# Substitutions in a minibinder against a PRORP pentatricopeptide-repeat region

A tryptophan on one of the target's helices was the most distinctive residue of this site, which also took in other hydrophobic helix residues and loops rich in phenylalanine and histidine. The target was the pentacotripeptide-repeat region of a PRORP domain-containing protein from Pentapetalae, possibly a single domain of it.

Target sequence: MLMIRIVHHHQFAIPEKKLDQALEFFGFPLEAPTYNALIGAYCWSKRVEEAFKIVEEMRVNGVGPNARTYDVILHHLVRMQRTKEAYEVYQKMSCEPTVSTYEILVRMFCYVERLDMAVKVWDEMKGKGAPGHMFSRLKEALLDDGRKEKVVELAVKMDRLRKTQLLG

Starting binder: SKEELKKKVRKLVKEARKIIKESGIDEEDKKGFLDYLDDVEKELDDEDDEDKLMEYAITIIIIIVVVQ

Modelled complex:
């Protein structure tokens, strides 16, 4: 997720009038990609509440939100260590999660040592009847991140958690 | 079109690099923005989703506007 790589250490002002002029000059319409980029900018400026106002604007204008909209928000909530809110956003998504959505959540719960929740998200994907190719895509995405070690770590953590749940 | 968006993104990356490097913003923020631009260039040739290409372009425009 390229948007998450924007690491900001200072809160930036977003000069909205100048931005509107630039977007108009380059000919970018007010559609989902434009809103998603704005949402990302408000998020890396630590103005997540303003980002949610943009999501509502998308809904009112009939251009989303879409899965990428939620993925942007989820990535930034994860970076801000707001894991409970990230999970709540996922549960309340108005559109179908994608492989990217599940990857964000599973990675988040692994990093915060909540493997019980990583398994829960994986099971929720199964319980929603996700197509078999989505499970294959998620596995490939985790492997393609260049980390067989991470995939093995996740599998070991999930196996350990399942044994604990069986005994509990 | 997809190819037209890629050309716009490449042009924006070049312009953004110059603006970021010449800016007075914090060095850690410069690195963050420049790392993002590096990642965009790595993935640009293989990106076929026009919505993603548009998001790249608009994000870079926002970076240019915010940095100035």
């Amino acid at each position: 997720m390229l948007m998450i790589r924007i690491v900001h250490h200072h809160q930036f002002a977003i000069p909205e009038k100048k931005l509107d002029q630039a977007l108009e000059f380059f000919g970018f319409p007010l559609e989902a990609p434009t809103y998603n980029a704005l949402i990302g900018a408000y998020c890396w400026s630590k103005r997540v509440e303003e980002a949610f106002k943009i999501v509502e604007e998308m809904r009112v204008n009939g251009v989303g939100p879409n899965a990428r909209t939620y993925d942007v928000i989820l990535h930034h909530l994860v970076r801000m260590q707001r894991t409970k809110e990230a999970y709540e956003v996922y549960q309340k998504m108005s559109c179908e999660p994608t492989v990217s959505t599940y990857e964000i959540l599973v990675r988040m719960f692994c990093y915060v040592e909540r493997l019980d929740m990583a398994v829960k998200v994986w099971d929720e994907m199964k319980g929603k009847g996700a197509p078999g190719h989505m499970f294959s895509r998620l596995k490939e995405a985790l492997l393609d991140d260049g980390r067989k070690e991470k995939v093995v770590e996740l599998a070991v953590k999930m196996d350990r958690l399942r044994k604990t749940q069986l005994l509990g | 079109s997809k190819e037209e968006l890629k050309k716009k993104v490449r042009k924006l990356v070049k312009e953004a690099r110059k603006i970021i490097k010449e800016s007075g913003i914090d060095e850690e923020d410069k690195k963050g923005f420049l790392d993002y631009l590096d990642d965009v260039e790595k993935e640009l040739d293989d990106e076929d989703d026009e919505d993603k290409l548009m998001e790249y372009a608009i994000t870079i425009i926002i970076i240019i506007v915010v940095v100035q």

The binder had 68 residues in three helices. Helix 3 lay across target Phe28, Ala37 and Trp44, while helix 2 met the target's N-terminal loop. Every structure and effect described here came from computational prediction, and none was measured. Each mutant was made from, and compared with, the best design so far, called the template. Substitutions always refer to the binder.

## 1. p.Met54Leu + p.Val65Ala

Both positions lay in helix 3, where Met54 rested on target Phe28 and Pro33, and Val65 on target Pro15, Lys18 and Leu19. Binding-wise, the mutant was predicted to be severely impaired, and it was dropped. No reliable pose emerged. Reshaping one hydrophobic contact while shrinking another may have loosened the helix, but the two effects could not be separated.

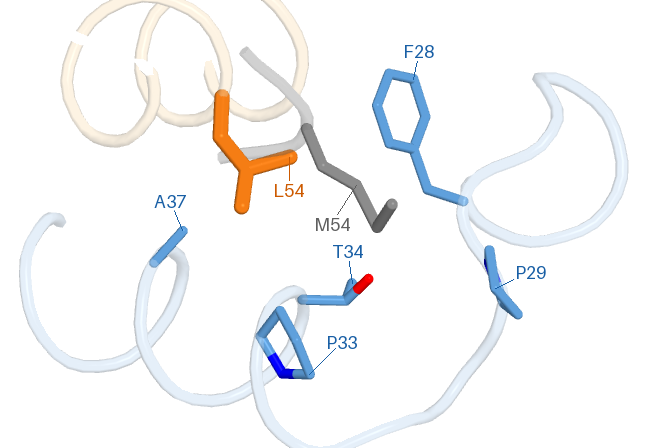
The p.Met54Leu site with target Phe28, Pro33 and Thr34, showing the old side chain in gray, the new one in orange and target residues in blue. Here and below, any dashes link polar atoms that lie close in one sampled model; the text goes by what most predictions agree on, which may be fewer bonds.

## 2. p.Gln68Arg

The binder's last residue, Gln68, only grazed target Lys18. Under p.Gln68Arg, predicted binding was far worse, so glutamine stayed. The binder could no longer be placed with confidence. Repulsion between the arginine and that lysine was a possible cause, though so faint a contact hardly explained so large a loss.

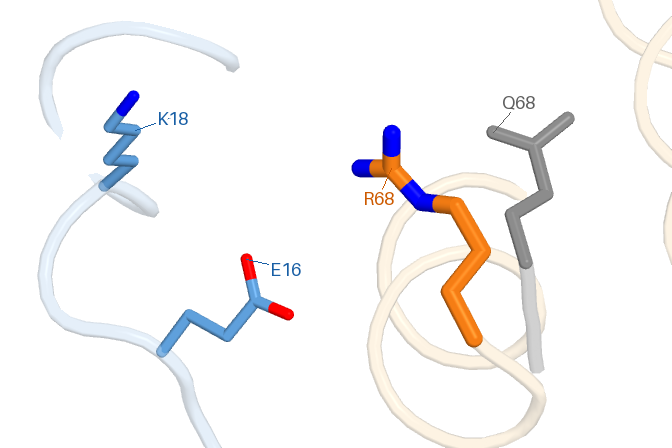
The p.Gln68Arg site with target Glu16 and Lys18.

## 3. p.Tyr36Lys + p.Tyr56Phe

Tyr36 in helix 2 lay against target Ile6, and Tyr56 in helix 3 against target Leu2. The predicted effect on binding, judged against the template, was a reduction, and both tyrosines were retained. Lys36 leaned on target Trp44, Phe56 found no lasting partner, and binder Asp39 lost its salt bridge to target Arg5. The pair probably weakened the hold on the N-terminal loop.

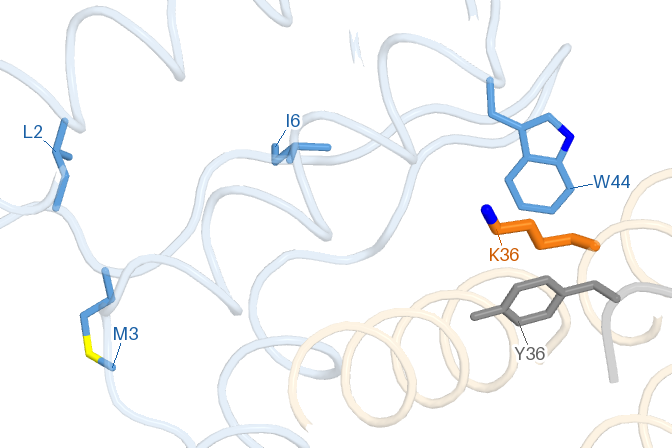
The p.Tyr36Lys site with target Leu2, Met3, Ile6 and Trp44.

## 4. p.Val65Tyr

Val65 sat against target Pro15, Lys18 and Leu19. The takeaway for p.Val65Tyr was that modelled binding held roughly steady, and the template stood. The pose shifted, with the tyrosine reaching target Gln21, Ala22 and Phe26, while binder Met54 left target Phe28. The larger ring apparently traded one set of contacts for another.

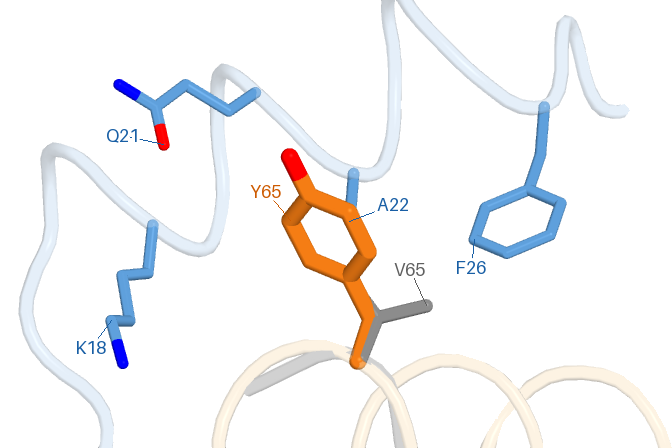
The p.Val65Tyr site with target Lys18, Gln21, Ala22 and Phe26, with the old binder laid onto the new pose.

## 5. p.Glu15Met

Glu15 in helix 1 had no consistent contact with the target. With p.Glu15Met, the binder was predicted to hold the target more firmly, and this mutant became the template. Met15 had no regular partner either, but binder Leu5 now met target Phe28, and binder Phe33 and Ile63 met target Ile4. The salt bridge from binder Asp39 to target Arg5 disappeared. The benefit seemed indirect, perhaps because an uncharged side chain let helix 1 settle closer.

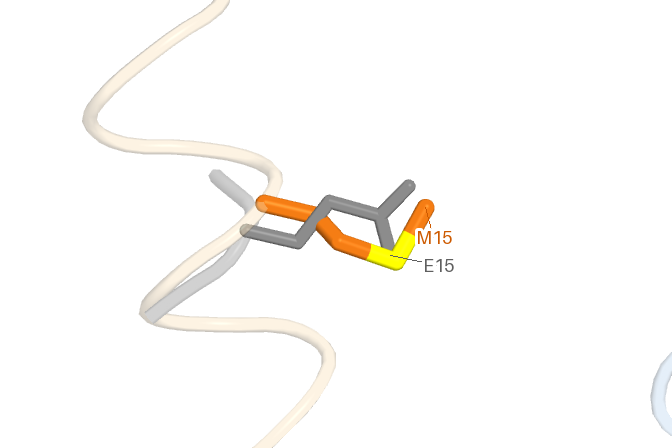
The p.Glu15Met site, with no target residue close enough to be drawn.

## 6. p.Tyr36Arg

In the new template, Tyr36 covered target Leu2, Met3 and Ile4. Binding-wise, the p.Tyr36Arg mutant was computed to be impaired and was set aside. Like the earlier lysine, arginine turned to target Trp44, and binder Asp39 and Glu43 lost touch with target Leu2. A broad aromatic ring probably suited this hydrophobic stretch better than a flexible, charged chain.

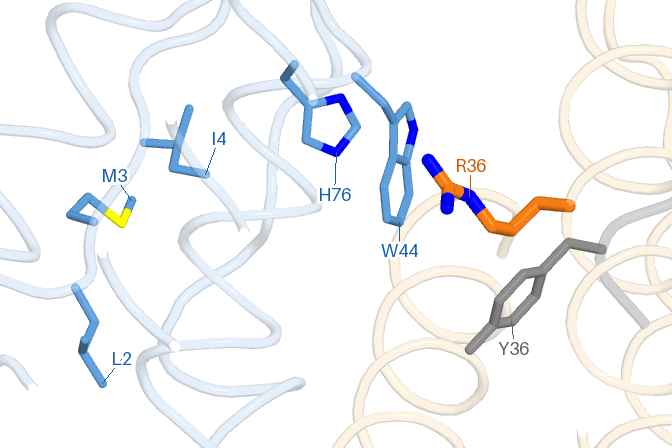
The p.Tyr36Arg site with target Leu2, Met3, Ile4 and Trp44.

## 7. p.Ile58Val

Ile58, in the middle of helix 3, nestled among target Leu23, Phe28, Thr34 and Ala37. Under p.Ile58Val, predicted binding was better, and the valine was carried forward. It touched the same residues, so the contacts did not explain the gain. Removing one carbon while keeping a branched, hydrophobic side chain may have eased a tight fit.

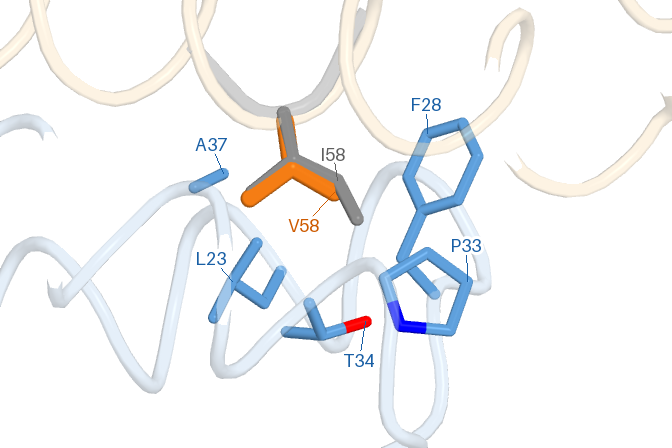
The p.Ile58Val site with target Leu23, Phe28, Thr34 and Ala37.

## 8. p.Lys8Glu

Lys8 in helix 1 formed a hydrogen bond with the backbone of target Phe26. The effect of p.Lys8Glu on modelled binding was a large reduction, and lysine was kept. Glu8 made no stable contact, and binder Ile62 and Ile63 came away from target Trp44. Glutamate cannot ordinarily donate a hydrogen bond to a backbone carbonyl, so the charge reversal probably removed an anchor that positioned the wider interface.

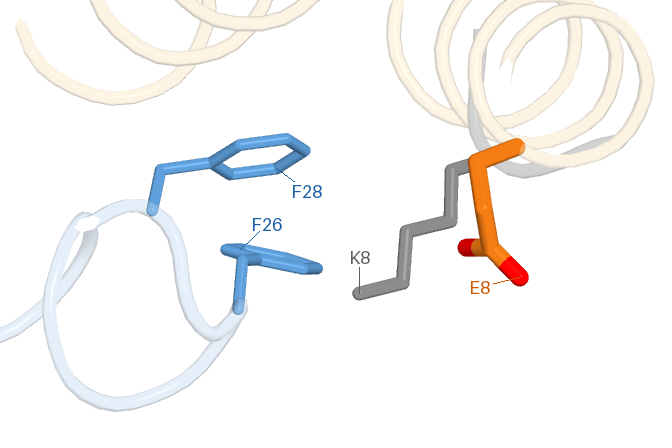
The p.Lys8Glu site with target Phe26 and Phe28.

## 9. p.Glu28Met + p.Met54Lys

Glu28 in helix 2 by now only brushed target Val7 and His9, while Met54 rested on target Phe28 and Pro33. The takeaway was that predicted binding improved, and both substitutions entered the template. Met28 stayed marginal, near target His9. Lys54 preserved the methionine's packing and added a salt bridge to target Glu31. Its hydrocarbon stem and charged tip offered a plausible explanation, although neither substitution was tested alone.

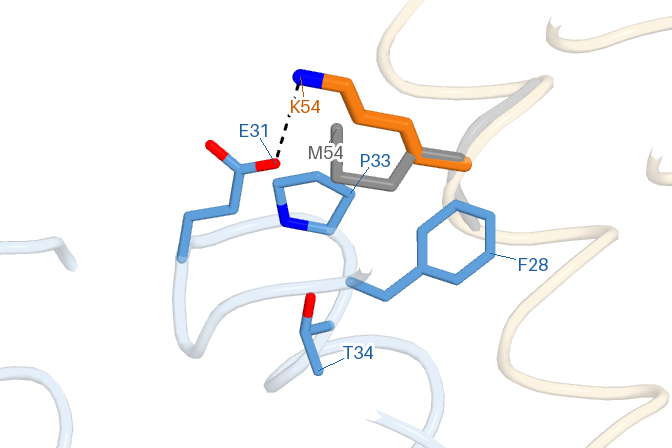
The p.Met54Lys site with target Phe28, Glu31, Pro33 and Thr34.

## 10. p.Asp29Glu + p.Ile63Trp

Asp29 in helix 2 touched target His8 and Phe12, and Ile63 in helix 3 touched target Ile4 and Trp44. With this pair, the binder was expected to hold the target less firmly, and the template was unchanged. Glu29 only skimmed target His8 and His9, Trp63 kept target Trp44 alone, and helix 2 lost contacts with target Leu2 and Ile4. Either larger side chain might have displaced the N-terminal loop.

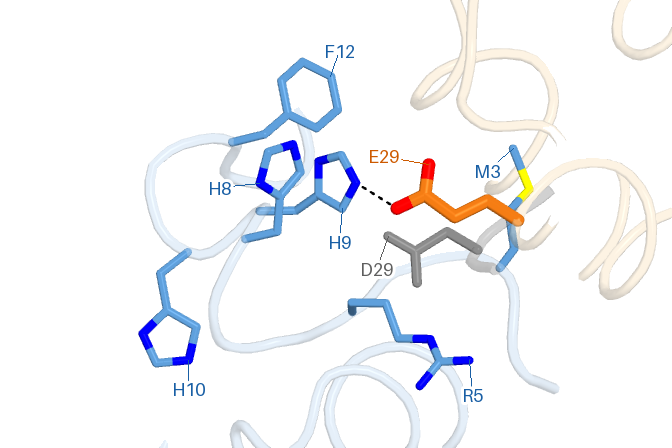
The p.Asp29Glu site with target His8, His9, His10 and Phe12.

## 11. p.Lys52Arg

Lys52 in helix 3 lay against target Arg68, bringing two positive charges together. Binding-wise, the p.Lys52Arg mutant was predicted to be essentially unchanged, and it was not adopted. Arginine kept both the contact and the like-charge pairing, which probably explained why little happened.

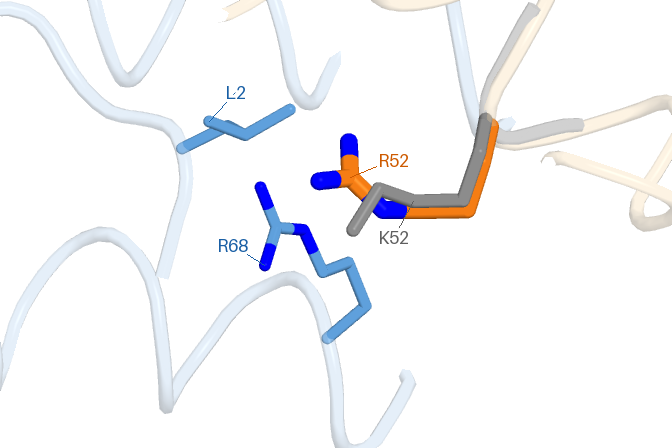
The p.Lys52Arg site with target Leu2 and Arg68.

## 12. p.Lys11Ser + p.Gln68Asn

Neither Lys11 in helix 1 nor the terminal Gln68 had a persistent target contact in this template. Under the two substitutions, computed binding was largely unaffected, and neither was kept. Both new residues also stayed clear of the target. Binder Asp29 gained hydrogen bonds to target His10 and the backbone of His9, while binder Tyr36 and Ile63 lost target Ile4, changes that may have offset each other.

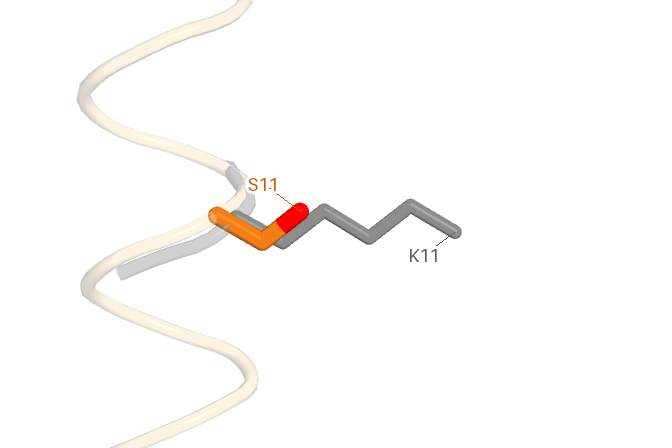
The p.Lys11Ser site, with no target residue near enough to be shown.

## 13. p.Glu55Asp

Glu55 in helix 3 lay along target Pro33 and Asn36 and formed a salt bridge with target Arg68. The predicted effect of p.Glu55Asp on binding was a steep reduction, so glutamate remained. No dependable pose was found. Aspartate carries the same charge on a chain one carbon shorter, which suggested that reach mattered for the salt bridge and the packing around it.

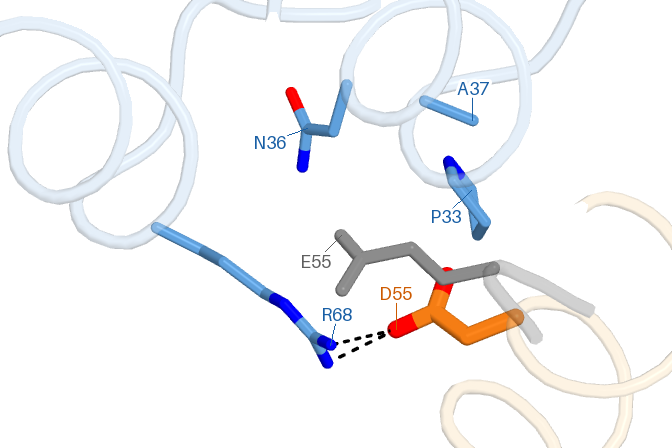
The p.Glu55Asp site with target Pro33, Asn36, Ala37 and Arg68.

## 14. p.Lys52Arg + p.Thr59Ser

Lys52 adjoined target Arg68, and Thr59, also in helix 3, made only glancing contact with target Ile4 and Ala37. The takeaway was that modelled binding stayed about level, leaving the template in place. Arg52 behaved as before, and Ser59 still brushed target Ala37. Since p.Lys52Arg alone had been neutral, the threonine's methyl group probably contributed little.

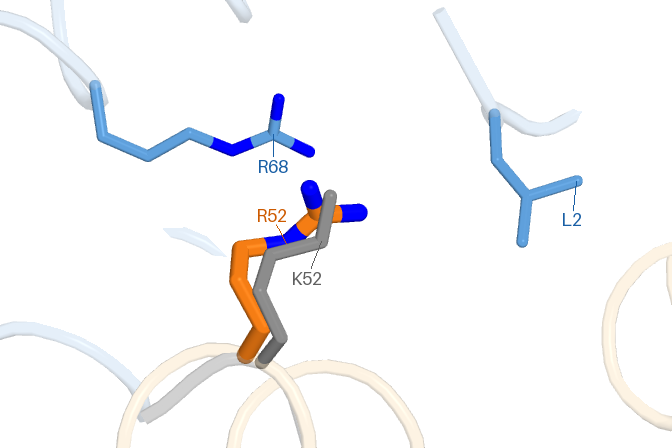
The p.Lys52Arg site in the double mutant, with target Leu2 and Arg68.

## 15. p.Ile62Met + p.Ile63Arg

Ile62 in helix 3 sat among target Leu19, Ala37, Leu38, Ala41 and Trp44, with Ile63 alongside against target Ile4 and Trp44. With this pair, the binder was predicted to hold the target far less firmly, and the mutant was discarded. Its position on the target became uncertain. A more flexible side chain in the pocket, a charge beside it, or both could have disrupted this hydrophobic centre.

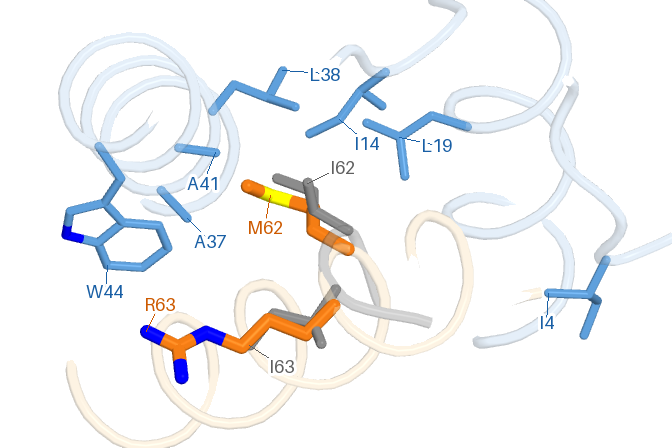
The p.Ile62Met + p.Ile63Arg sites with target Ile4, Leu19, Ala37, Leu38, Ala41 and Trp44.

## 16. p.Lys54Gln + p.Glu55Gln

Lys54 and Glu55 formed salt bridges with target Glu31 and Arg68, respectively, and both touched target Pro33. Binding-wise, the mutant was predicted to be heavily impaired, and it was not taken forward. The pose moved, with Gln54 hydrogen-bonding to target Thr34 and Gln55 to the backbone of target Ala37. Binder Asp51 took over the bridge to target Arg68, but binder Phe33 lost target Trp44. The charged pair had probably held helix 3 in register, though their separate contributions remained unknown.

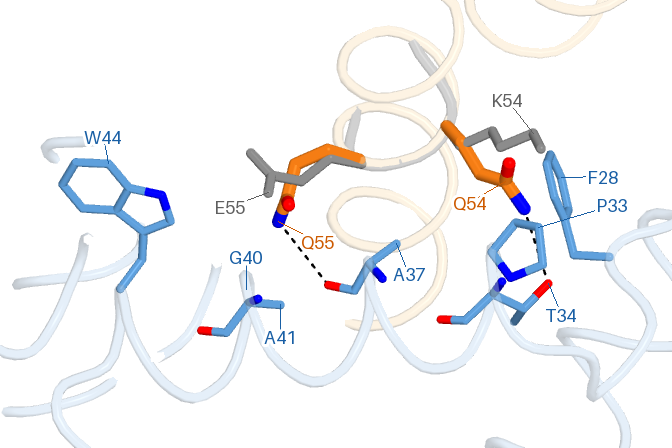
The p.Lys54Gln + p.Glu55Gln sites with target Phe28, Pro33, Thr34 and Ala37, with the old binder laid onto the new pose.

## The final design and what the target favors

The best design carried p.Glu15Met + p.Glu28Met + p.Met54Lys + p.Ile58Val. It was predicted to bind far better than the starting binder, with a confidently modelled interface in which Met15 now lay against target Phe26.

Final binder: SKEELKKKVRKLVKMARKIIKESGIDEMDKKGFLDYLDDVEKELDDEDDEDKLKEYAVTIIIIIVVVQ

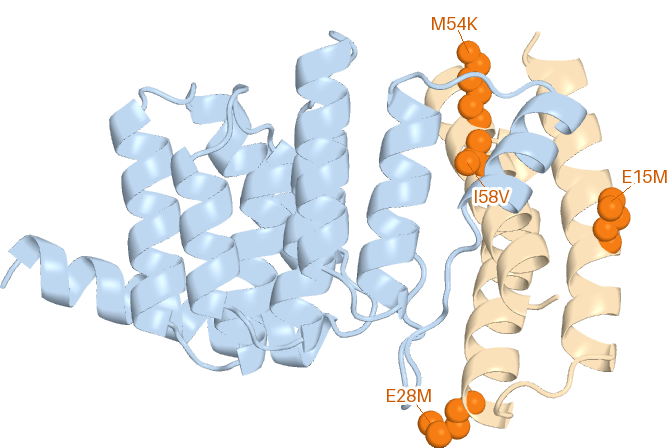
The whole final complex, with the target in pale blue, the binder in pale orange and the side chains that differ from the start as orange spheres.

The predictions favored a hydrophobic face on helix 3, with compact, branched side chains at its centre. Valine was preferred to isoleucine at binder position 58, against target Leu23, Phe28 and Ala37, and isoleucines served at 62 and 63, beside target Trp44. Aromatic residues on helix 2 completed that surface, with binder Phe33 on target Phe12 and Trp44 and binder Tyr36 on target Leu2 and Ile4. On helix 1, methionine was favored over glutamate at 15.

Around this core, the modelled interface favored long, charged side chains: binder Lys8 for the backbone of target Phe26, binder Glu55 for target Arg68 and, on evidence from paired substitutions only, binder Lys54 for target Glu31. Conservative changes at binder positions 52 and 59, tyrosine at 65, and serine at 11 with asparagine at 68 were tolerated without predicted gain.

The predictions argued against a positive charge at binder position 36 or 68, a negative charge at 8, and shortening Glu55. They also disfavored neutralizing 54 and 55 together, pairing leucine at 54 with alanine at 65, and the double mutants that put tryptophan or arginine at 63.